# Minibinder variants against an Enterobacterales hemagglutinin

Target sequence (hemagglutinin, possibly a single domain): MGGTGSGTPGGWGPQDEENARNREQQQNRVDELSKIYDKNSPSQELTIDGQTIRQGSGGNRYTTRIFDSQNLTDSQIYNYAEQLAGQPLTKVKDGIYITKLEDGTAITLRNVSSSADKTGARWTVEIRNSPHLSQIENGLGRNAEIKFR

Starting minibinder (76 residues): SLLRRMYLKLYYRILRVAKEIEVSEKDVKKVMSQFFYSLRNGLSLNEFAEEIKKLPIDYYFLYRVQTIIDSVIEEQ

Co-folded model of the target and the binder:
Amino acid sequence: MGGTGSGTPGGWGPQDEENARNREQQQNRVDELSKIYDKNSPSQELTIDGQTIRQGSGGNRYTTRIFDSQNLTDSQIYNYAEQLAGQPLTKVKDGIYITKLEDGTAITLRNVSSSADKTGARWTVEIRNSPHLSQIENGLGRNAEIKFR
Amino acid sequence: SLLRRMYLKLYYRILRVAKEIEVSEKDVKKVMSQFFYSLRNGLSLNEFAEEIKKLPIDYYFLYRVQTIIDSVIEEQ
Repeated sequence: MGGTGSGTPGGWGPQDEENARNREQQQNRVDELSKIYDKNSPSQELTIDGQTIRQGSGGNRYTTRIFDSQNLTDSQIYNYAEQLAGQPLTKVKDGIYITKLEDGTAITLRNVSSSADKTGARWTVEIRNSPHLSQIENGLGRNAEIKFR
Repeated sequence: SLLRRMYLKLYYRILRVAKEIEVSEKDVKKVMSQFFYSLRNGLSLNEFAEEIKKLPIDYYFLYRVQTIIDSVIEEQ
């Protein structure tokens, strides 16, 4: 809606609650990613469950960030991926979890199995085809990838 | 044409993903059969995506192919 928030005539209902949740989750995701994808001064650190991890060697690509995260458990990484998604992930195979958001965003959490992957990542969070990542001033486009070593 | 260029991008990306995740040759053949039928008959990428949903293939491969289709559409 132009300058007005959404809502049904006659009051606030279940659709309005779901729309508000979706908007909040979208903004939370953009805010979190903005910490590490700032084009000029990206944070070298993330704090997850009180644990600080730092960007690691191996070259950070435009859309890819790599963190040395040996101090995090697999559960902590999984929970972080679910927080980014704003909804539960679905296991489709050992080490592969996915979800598709209402806005068309595809999120994948995967234990790396490709022989071509040279980063040494234990887990990768892929965010693809998001219509909202372009809001991040670094010009991310629609895709982001976070690798946890 | 634009459509043929989009299908060319799909071709390479689908086959790369199939190799990456080690998809069975059977499932690759099903997807590529639909791919060439869709290309030959000039289906839009959205129409191709709808046909792919009907194939009895590994769900993760389906998910990855759908993601590729969406990406190519967005790049245009």

## The site

The site lay mostly on the target's strands, where V92, I96, I98 and A106 offered a hydrophobic surface. It also included the basic residues K93, K100 and R128, along with N129 and R142 in loops.

The binder faced it mainly with helix 4. Binder Y59, Y60 and Y63 covered the hydrophobic residues, while T67 and S71 met the target around R128 and N129. Binder D58, D70 and E74 formed salt bridges with target K93, K100 and R142, respectively.

All structures and effects on binding were computed with a model, and none was measured. Each step was compared with the parent sequence, meaning the best-ranked design up to that point.

## Salt bridges and the hydrophobic surface

Step 1, E to N at position 74, was computed to be strongly favorable. Binder E74 had rested against target R142 and formed a salt bridge with it; the shorter, neutral asparagine kept the contact without the charge pairing. Losing a salt bridge did not by itself explain the gain. N74 was carried forward.

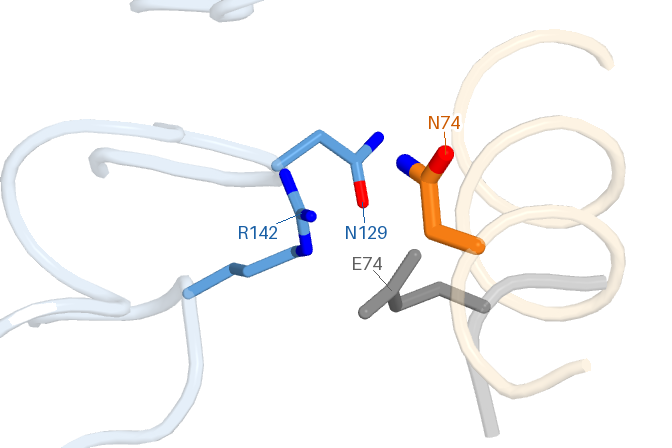
E to N at position 74, with the old side chain in gray, the new one in orange, and target N129 and R142 in blue. Only one of the repeated predictions is pictured each time, with dashes for its possible hydrogen bonds; some don't hold up in repeat predictions, and the text doesn't count them.

In step 2, Y to E at position 63 ranked far worse than the parent sequence. The tyrosine had lain against target I98 and A106 and made hydrogen bonds to T108 and the backbone of I107. The variant could not be placed reliably, plausibly because a carboxylate was a poor match for this largely nonpolar surface.

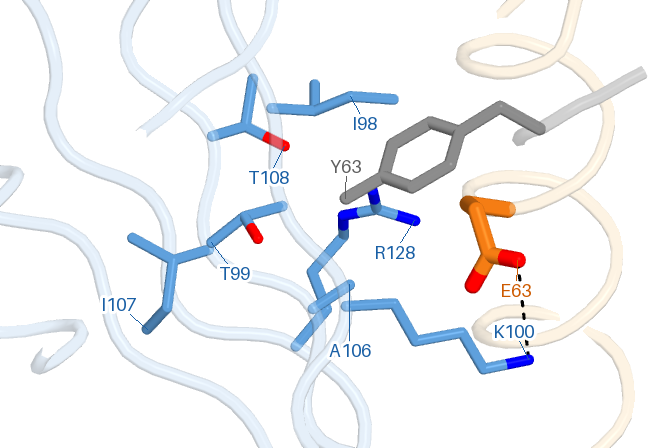
Y to E at position 63, with target residues including I98, A106, I107 and T108.

Step 3, D to H at position 70, was expected to give a much weaker binder. The aspartate had paired with target K100, and no dependable binding geometry emerged with histidine. A bulkier, mostly uncharged ring probably could not stand in for that salt bridge.

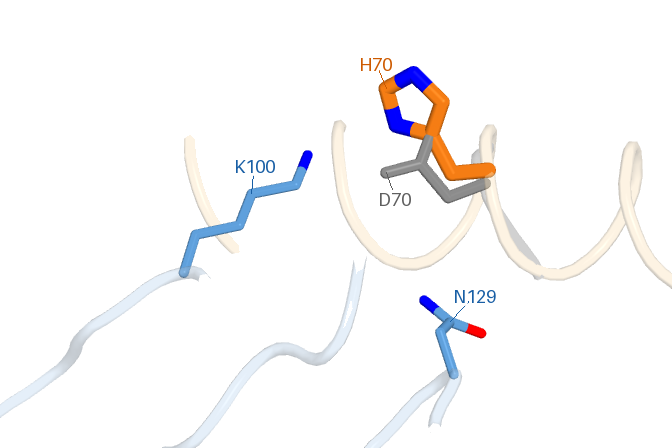
D to H at position 70, overlaid on the parent pose beside target K100 and N129.

Step 4, N to D at position 74, ranked worse. Aspartate stayed against target R142 and restored a salt bridge there. Elsewhere, binder Y60 gained contact with target T108, and binder S71 lost its hydrogen bond to target N129. Because aspartate and asparagine are nearly the same size, the result suggested that negative charge was the liability.

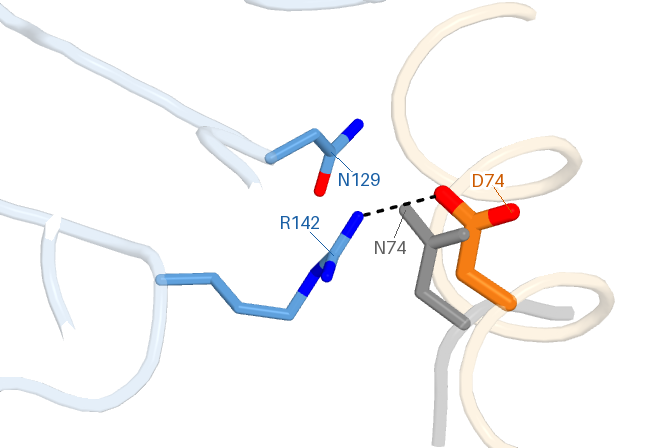
N to D at position 74, with target N129 and R142.

The replacement in step 5, D to N at position 70, was computed to be strongly unfavorable. The amide preserved the aspartate's shape but not the charge that had attracted target K100, and the binder's placement became uncertain. Together with the histidine result, this pointed to a need for an acid here.

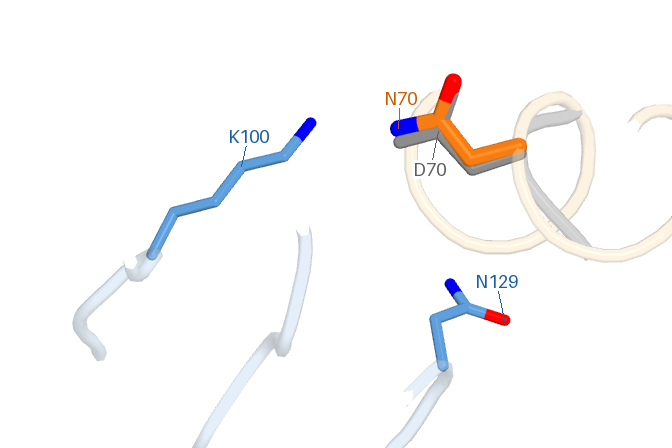
D to N at position 70, superimposed on the parent pose with target K100 and N129.

Step 6, Y to R at position 63, ranked far worse. No reliable complex was predicted once the ring against target I98 and A106 was gone. Arginine is long but flexible and charged, so length alone seemed insufficient, and neither sign of charge had suited this surface.

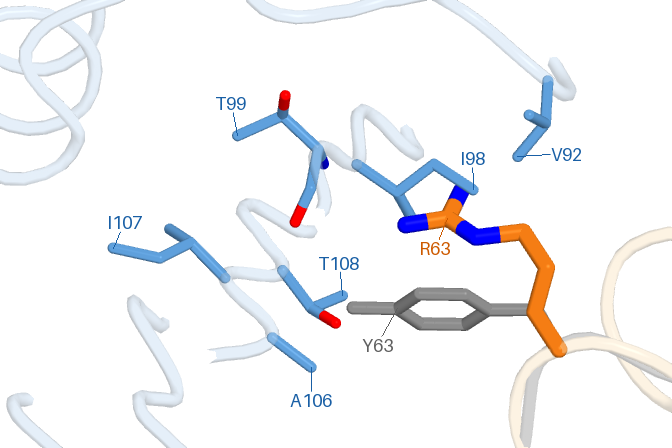
Y to R at position 63, laid onto the parent pose near target I98, A106, I107 and T108.

Step 7 combined D to N at position 58 with Y to I at position 60, and the variant was expected to be a much weaker binder. In the parent sequence, the loop residue D58 had paired with target K93, and Y60 had touched target V92 and I96. The variant had no trustworthy pose, and this step could not apportion the loss between the replacements.

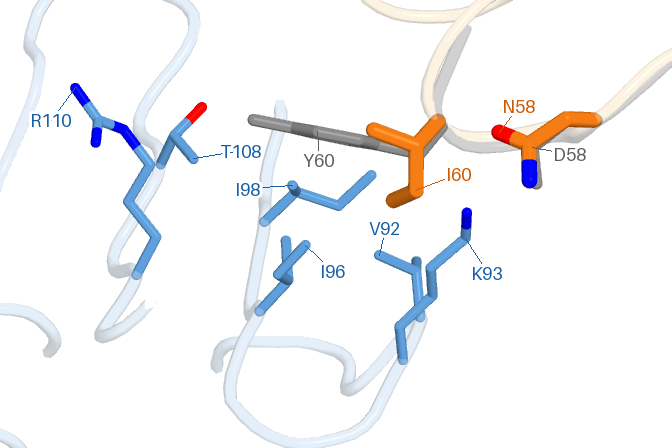
D to N at position 58 and Y to I at position 60, overlaid on the parent pose with target V92, K93, I96 and I98.

## Around target R128, N129 and K93

In step 8, S to L at position 71 was computed to be highly unfavorable. Serine's hydrogen bond to target N129 gave way to leucine packing against N129 and R142. Binder N74 gained a hydrogen bond to N129, but binder T67 lost its backbone hydrogen bond to that residue, and binder R64 came close to the like-charged target R128. The added bulk may have disturbed this polar region.

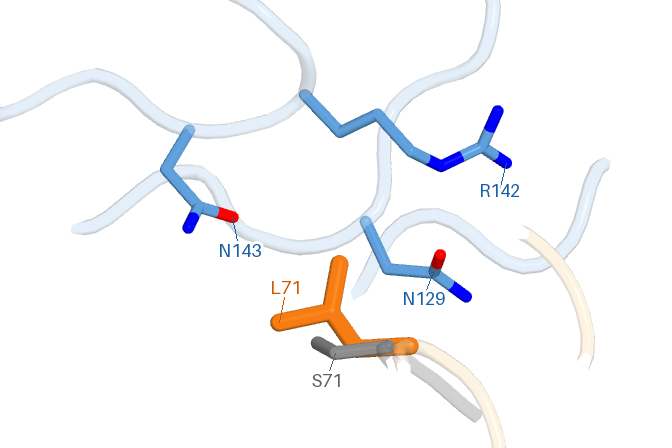
S to L at position 71, with target N129, R142 and N143.

Step 9, I to E at position 68, ranked better. Isoleucine had made no consistent contact with the target, whereas glutamate formed a salt bridge with target R128, a likely source of the gain. Binder E20 also ceased to sit near the like-charged target E126, and binder S71 lost its hydrogen bond to target N129. E68 joined N74 in the parent sequence.

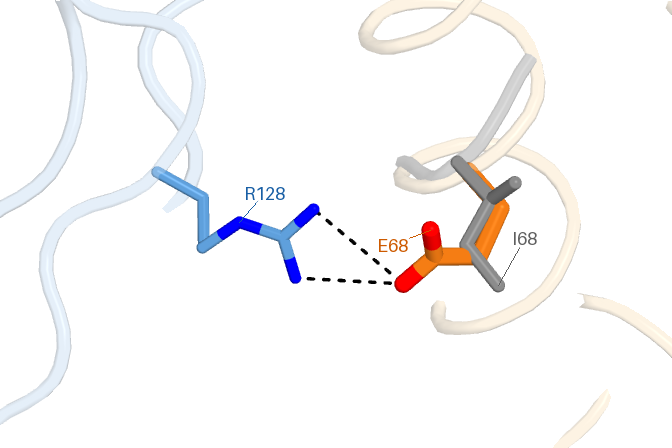
I to E at position 68, with target R128.

Step 10, D to N at position 58, was expected to weaken binding greatly. Without the charge that had paired with target K93, the model found no convincing placement for the binder. This replacement was thus damaging even without its partner from step 7, which suggested that the loop's salt bridge was an anchor.

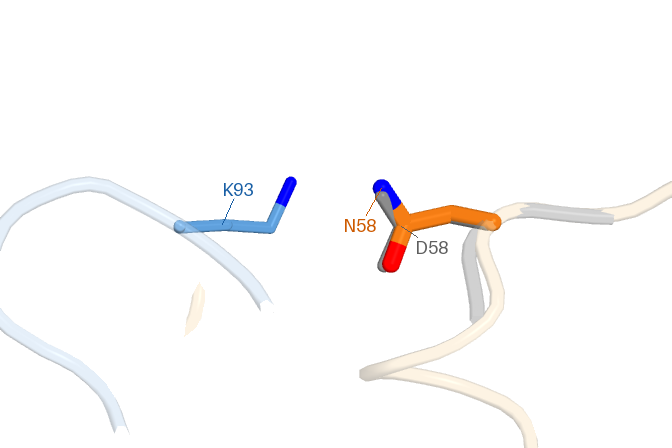
D to N at position 58, superimposed on the parent pose beside target K93.

In step 11, E to Y at position 68 was computed to be unfavorable. Tyrosine leaned against target R128 in place of the salt bridge, and binder S71 gained hydrogen bonds to target R128 and N129. These additions apparently did not make up for the lost charge pairing.

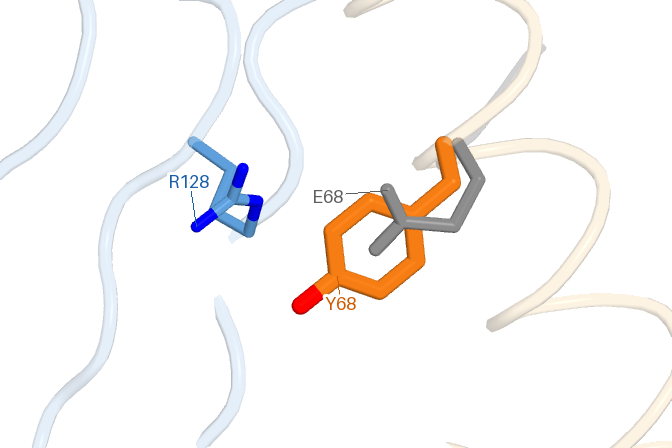
E to Y at position 68, with target R128.

Step 12, S to A at position 71, left the ranking essentially unchanged. Both side chains only grazed target R128 and N129, so the hydroxyl seemed to contribute little in this background. Set beside the leucine result, this implied that small size mattered more. The parent sequence kept S71.

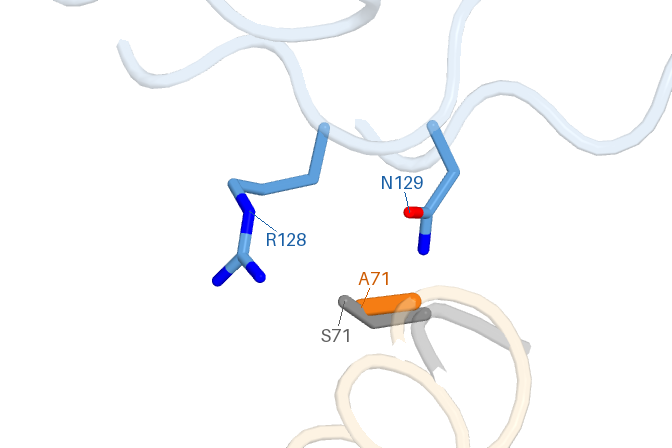
S to A at position 71, with target R128 and N129.

## Along helix 4, between target I98 and R142

Step 13, Y to A at position 63, ranked far worse. Trimming the side chain to a methyl group removed the ring that had covered target I98 and A106, along with its hydrogen-bonding hydroxyl, and left the pose uncertain. Since alanine brought no charge, the missing side chain itself appeared to be the problem.

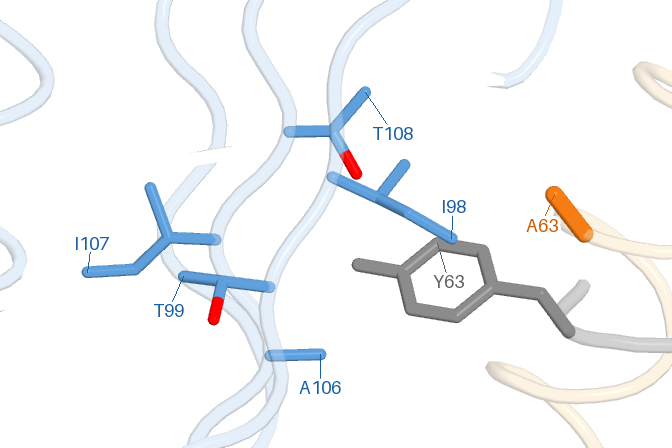
Y to A at position 63, with target I98, T99, A106, I107 and T108.

Step 14 paired Y to H at position 63 with N to E at position 74 and was computed to be strongly unfavorable. The old residues had contacted the target's I98 surface and R142, respectively, but the new contacts could not be assigned with confidence. Histidine is smaller and more polar than tyrosine, and glutamate had already ranked poorly at position 74, so either or both could have been responsible.

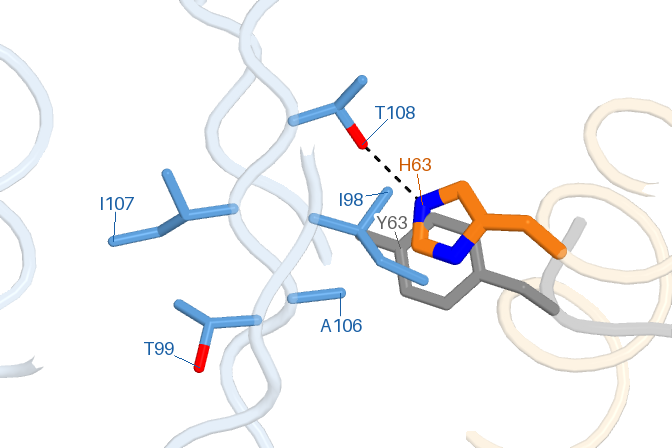
Y to H at position 63, with target I98, T99, A106, I107 and T108.

Step 15 made the replacement N to D at position 74, now with E68 present, and gave what was expected to be a much weaker binder. Where asparagine had simply rested against target R142, aspartate formed a salt bridge with it and a hydrogen bond to target N129. These attractive-looking contacts did not explain the loss, although it agreed with the earlier results for acids here.

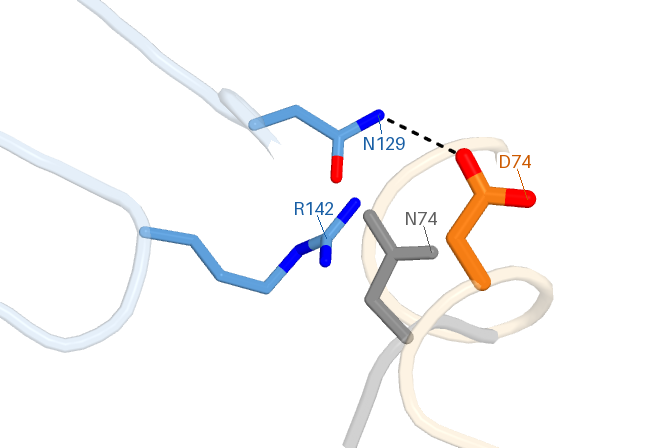
N to D at position 74, beside target N129 and R142.

In step 16, Y to F at position 63 together with N to M at position 74 ranked better. Phenylalanine kept the packing against target I98 and A106 while giving up the hydrogen bonds to I107 and T108. Methionine, long and uncharged, lay against target N129 as well as R142. Neither replacement could be credited separately, but the tyrosine hydroxyl was dispensable in this combination. Both entered the parent sequence.

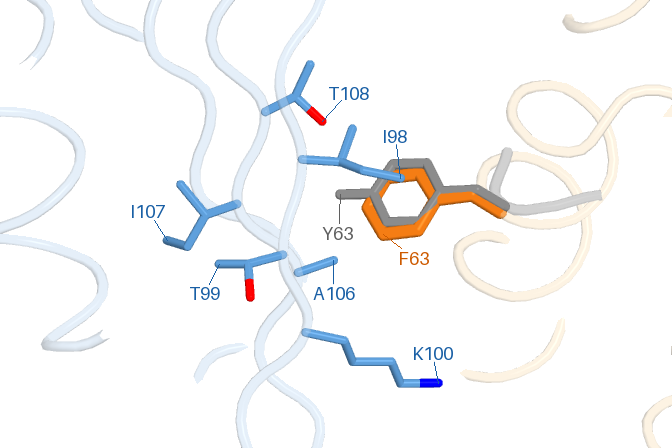
Y to F at position 63, with target residues including I98, A106, I107 and T108.

Step 17, F to L at position 63, was computed to be highly unfavorable. Leucine still reached target I98 but not A106, and the binder shifted. Binder Y60 lost contact with target V92 and I98, binder E68 lost its salt bridge to target R128, and binder R64 approached that same arginine. Hydrophobicity alone seemed inadequate; the flat ring may have kept the helix in register.

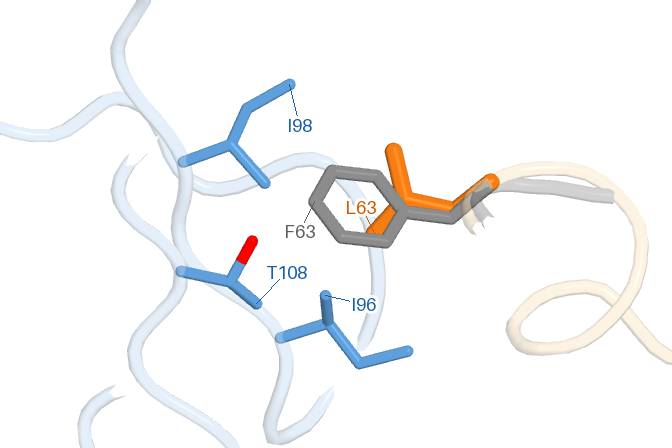
F to L at position 63, with the old binder laid onto the new pose near target I96, I98 and T108.

Step 18, T to Q at position 67 with M to N at position 74, ranked worse. Glutamine retained threonine's contact with target R128 and its backbone hydrogen bond to N129, adding contact with A106 and a hydrogen bond to R128. Asparagine kept target R142 but lost methionine's packing against N129, which binder D70 now touched. The extra contacts brought no net benefit, and the cost could not be assigned to either replacement.

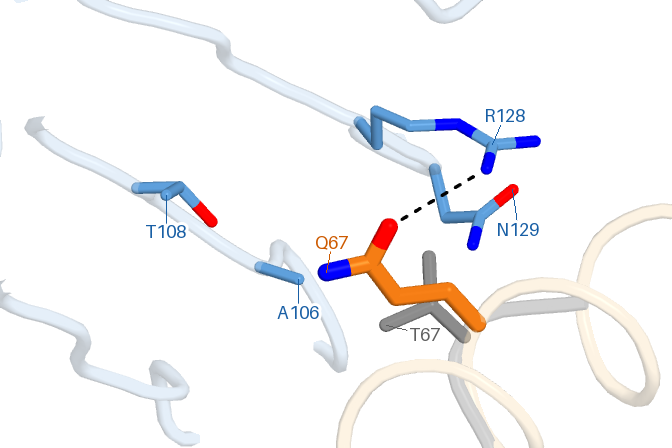
T to Q at position 67, with target A106, T108, R128 and N129.

In step 19, Y to I at position 60 was expected to yield a far weaker binder. The tyrosine had spanned target V92, K93, I96 and I98, and with isoleucine no well-defined pose was obtained. The shorter, branched side chain probably could not cover so broad a surface.

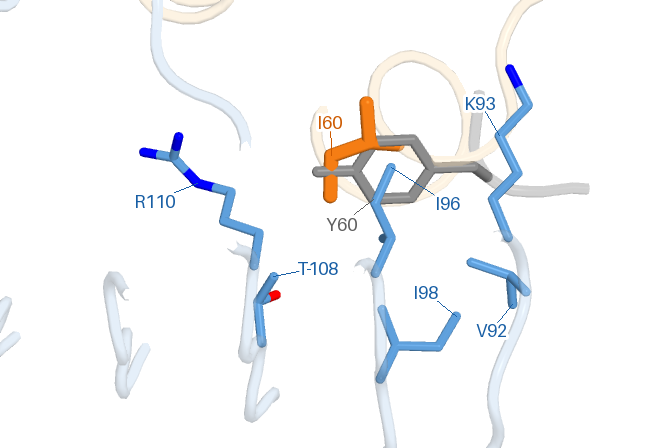
Y to I at position 60, overlaid on the parent pose with target V92, K93, I96 and I98.

## The whole interface

The best design came from step 16 and ranked far better than the start. It differed by Y to F at position 63, I to E at position 68 and E to M at position 74.

Its sequence: SLLRRMYLKLYYRILRVAKEIEVSEKDVKKVMSQFFYSLRNGLSLNEFAEEIKKLPIDYYFLFRVQTEIDSVIMEQ

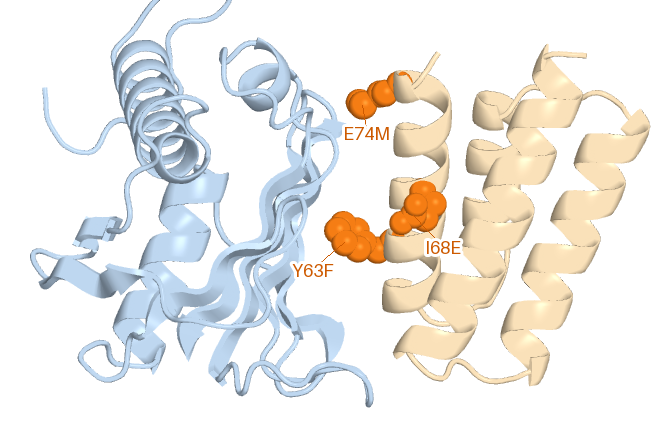
The final complex, with the target in pale blue, the binder in pale orange, and side chains that differ from the start as orange spheres.

The predictions favored a binder that laid aromatic rings across the target's hydrophobic strands. Tyrosine suited binder position 60, and phenylalanine or tyrosine suited position 63, against target I98 and A106. Binder Y59 and T67 also contacted the target, but neither was varied on its own.

Acids were favored at specific places: binder D58 opposite target K93, E68 opposite R128, and D70 opposite K100. Binder position 74 fared better uncharged, as asparagine or, alongside F63, methionine. Position 71 suited a small residue such as serine or alanine.

The predictions argued against neutralizing binder positions 58, 68 or 70, exchanging the rings at 60 or 63 for aliphatic side chains, putting a charge at 63, or adding bulk at 71. They also disfavored an acid at 74, even when it formed a salt bridge with target R142.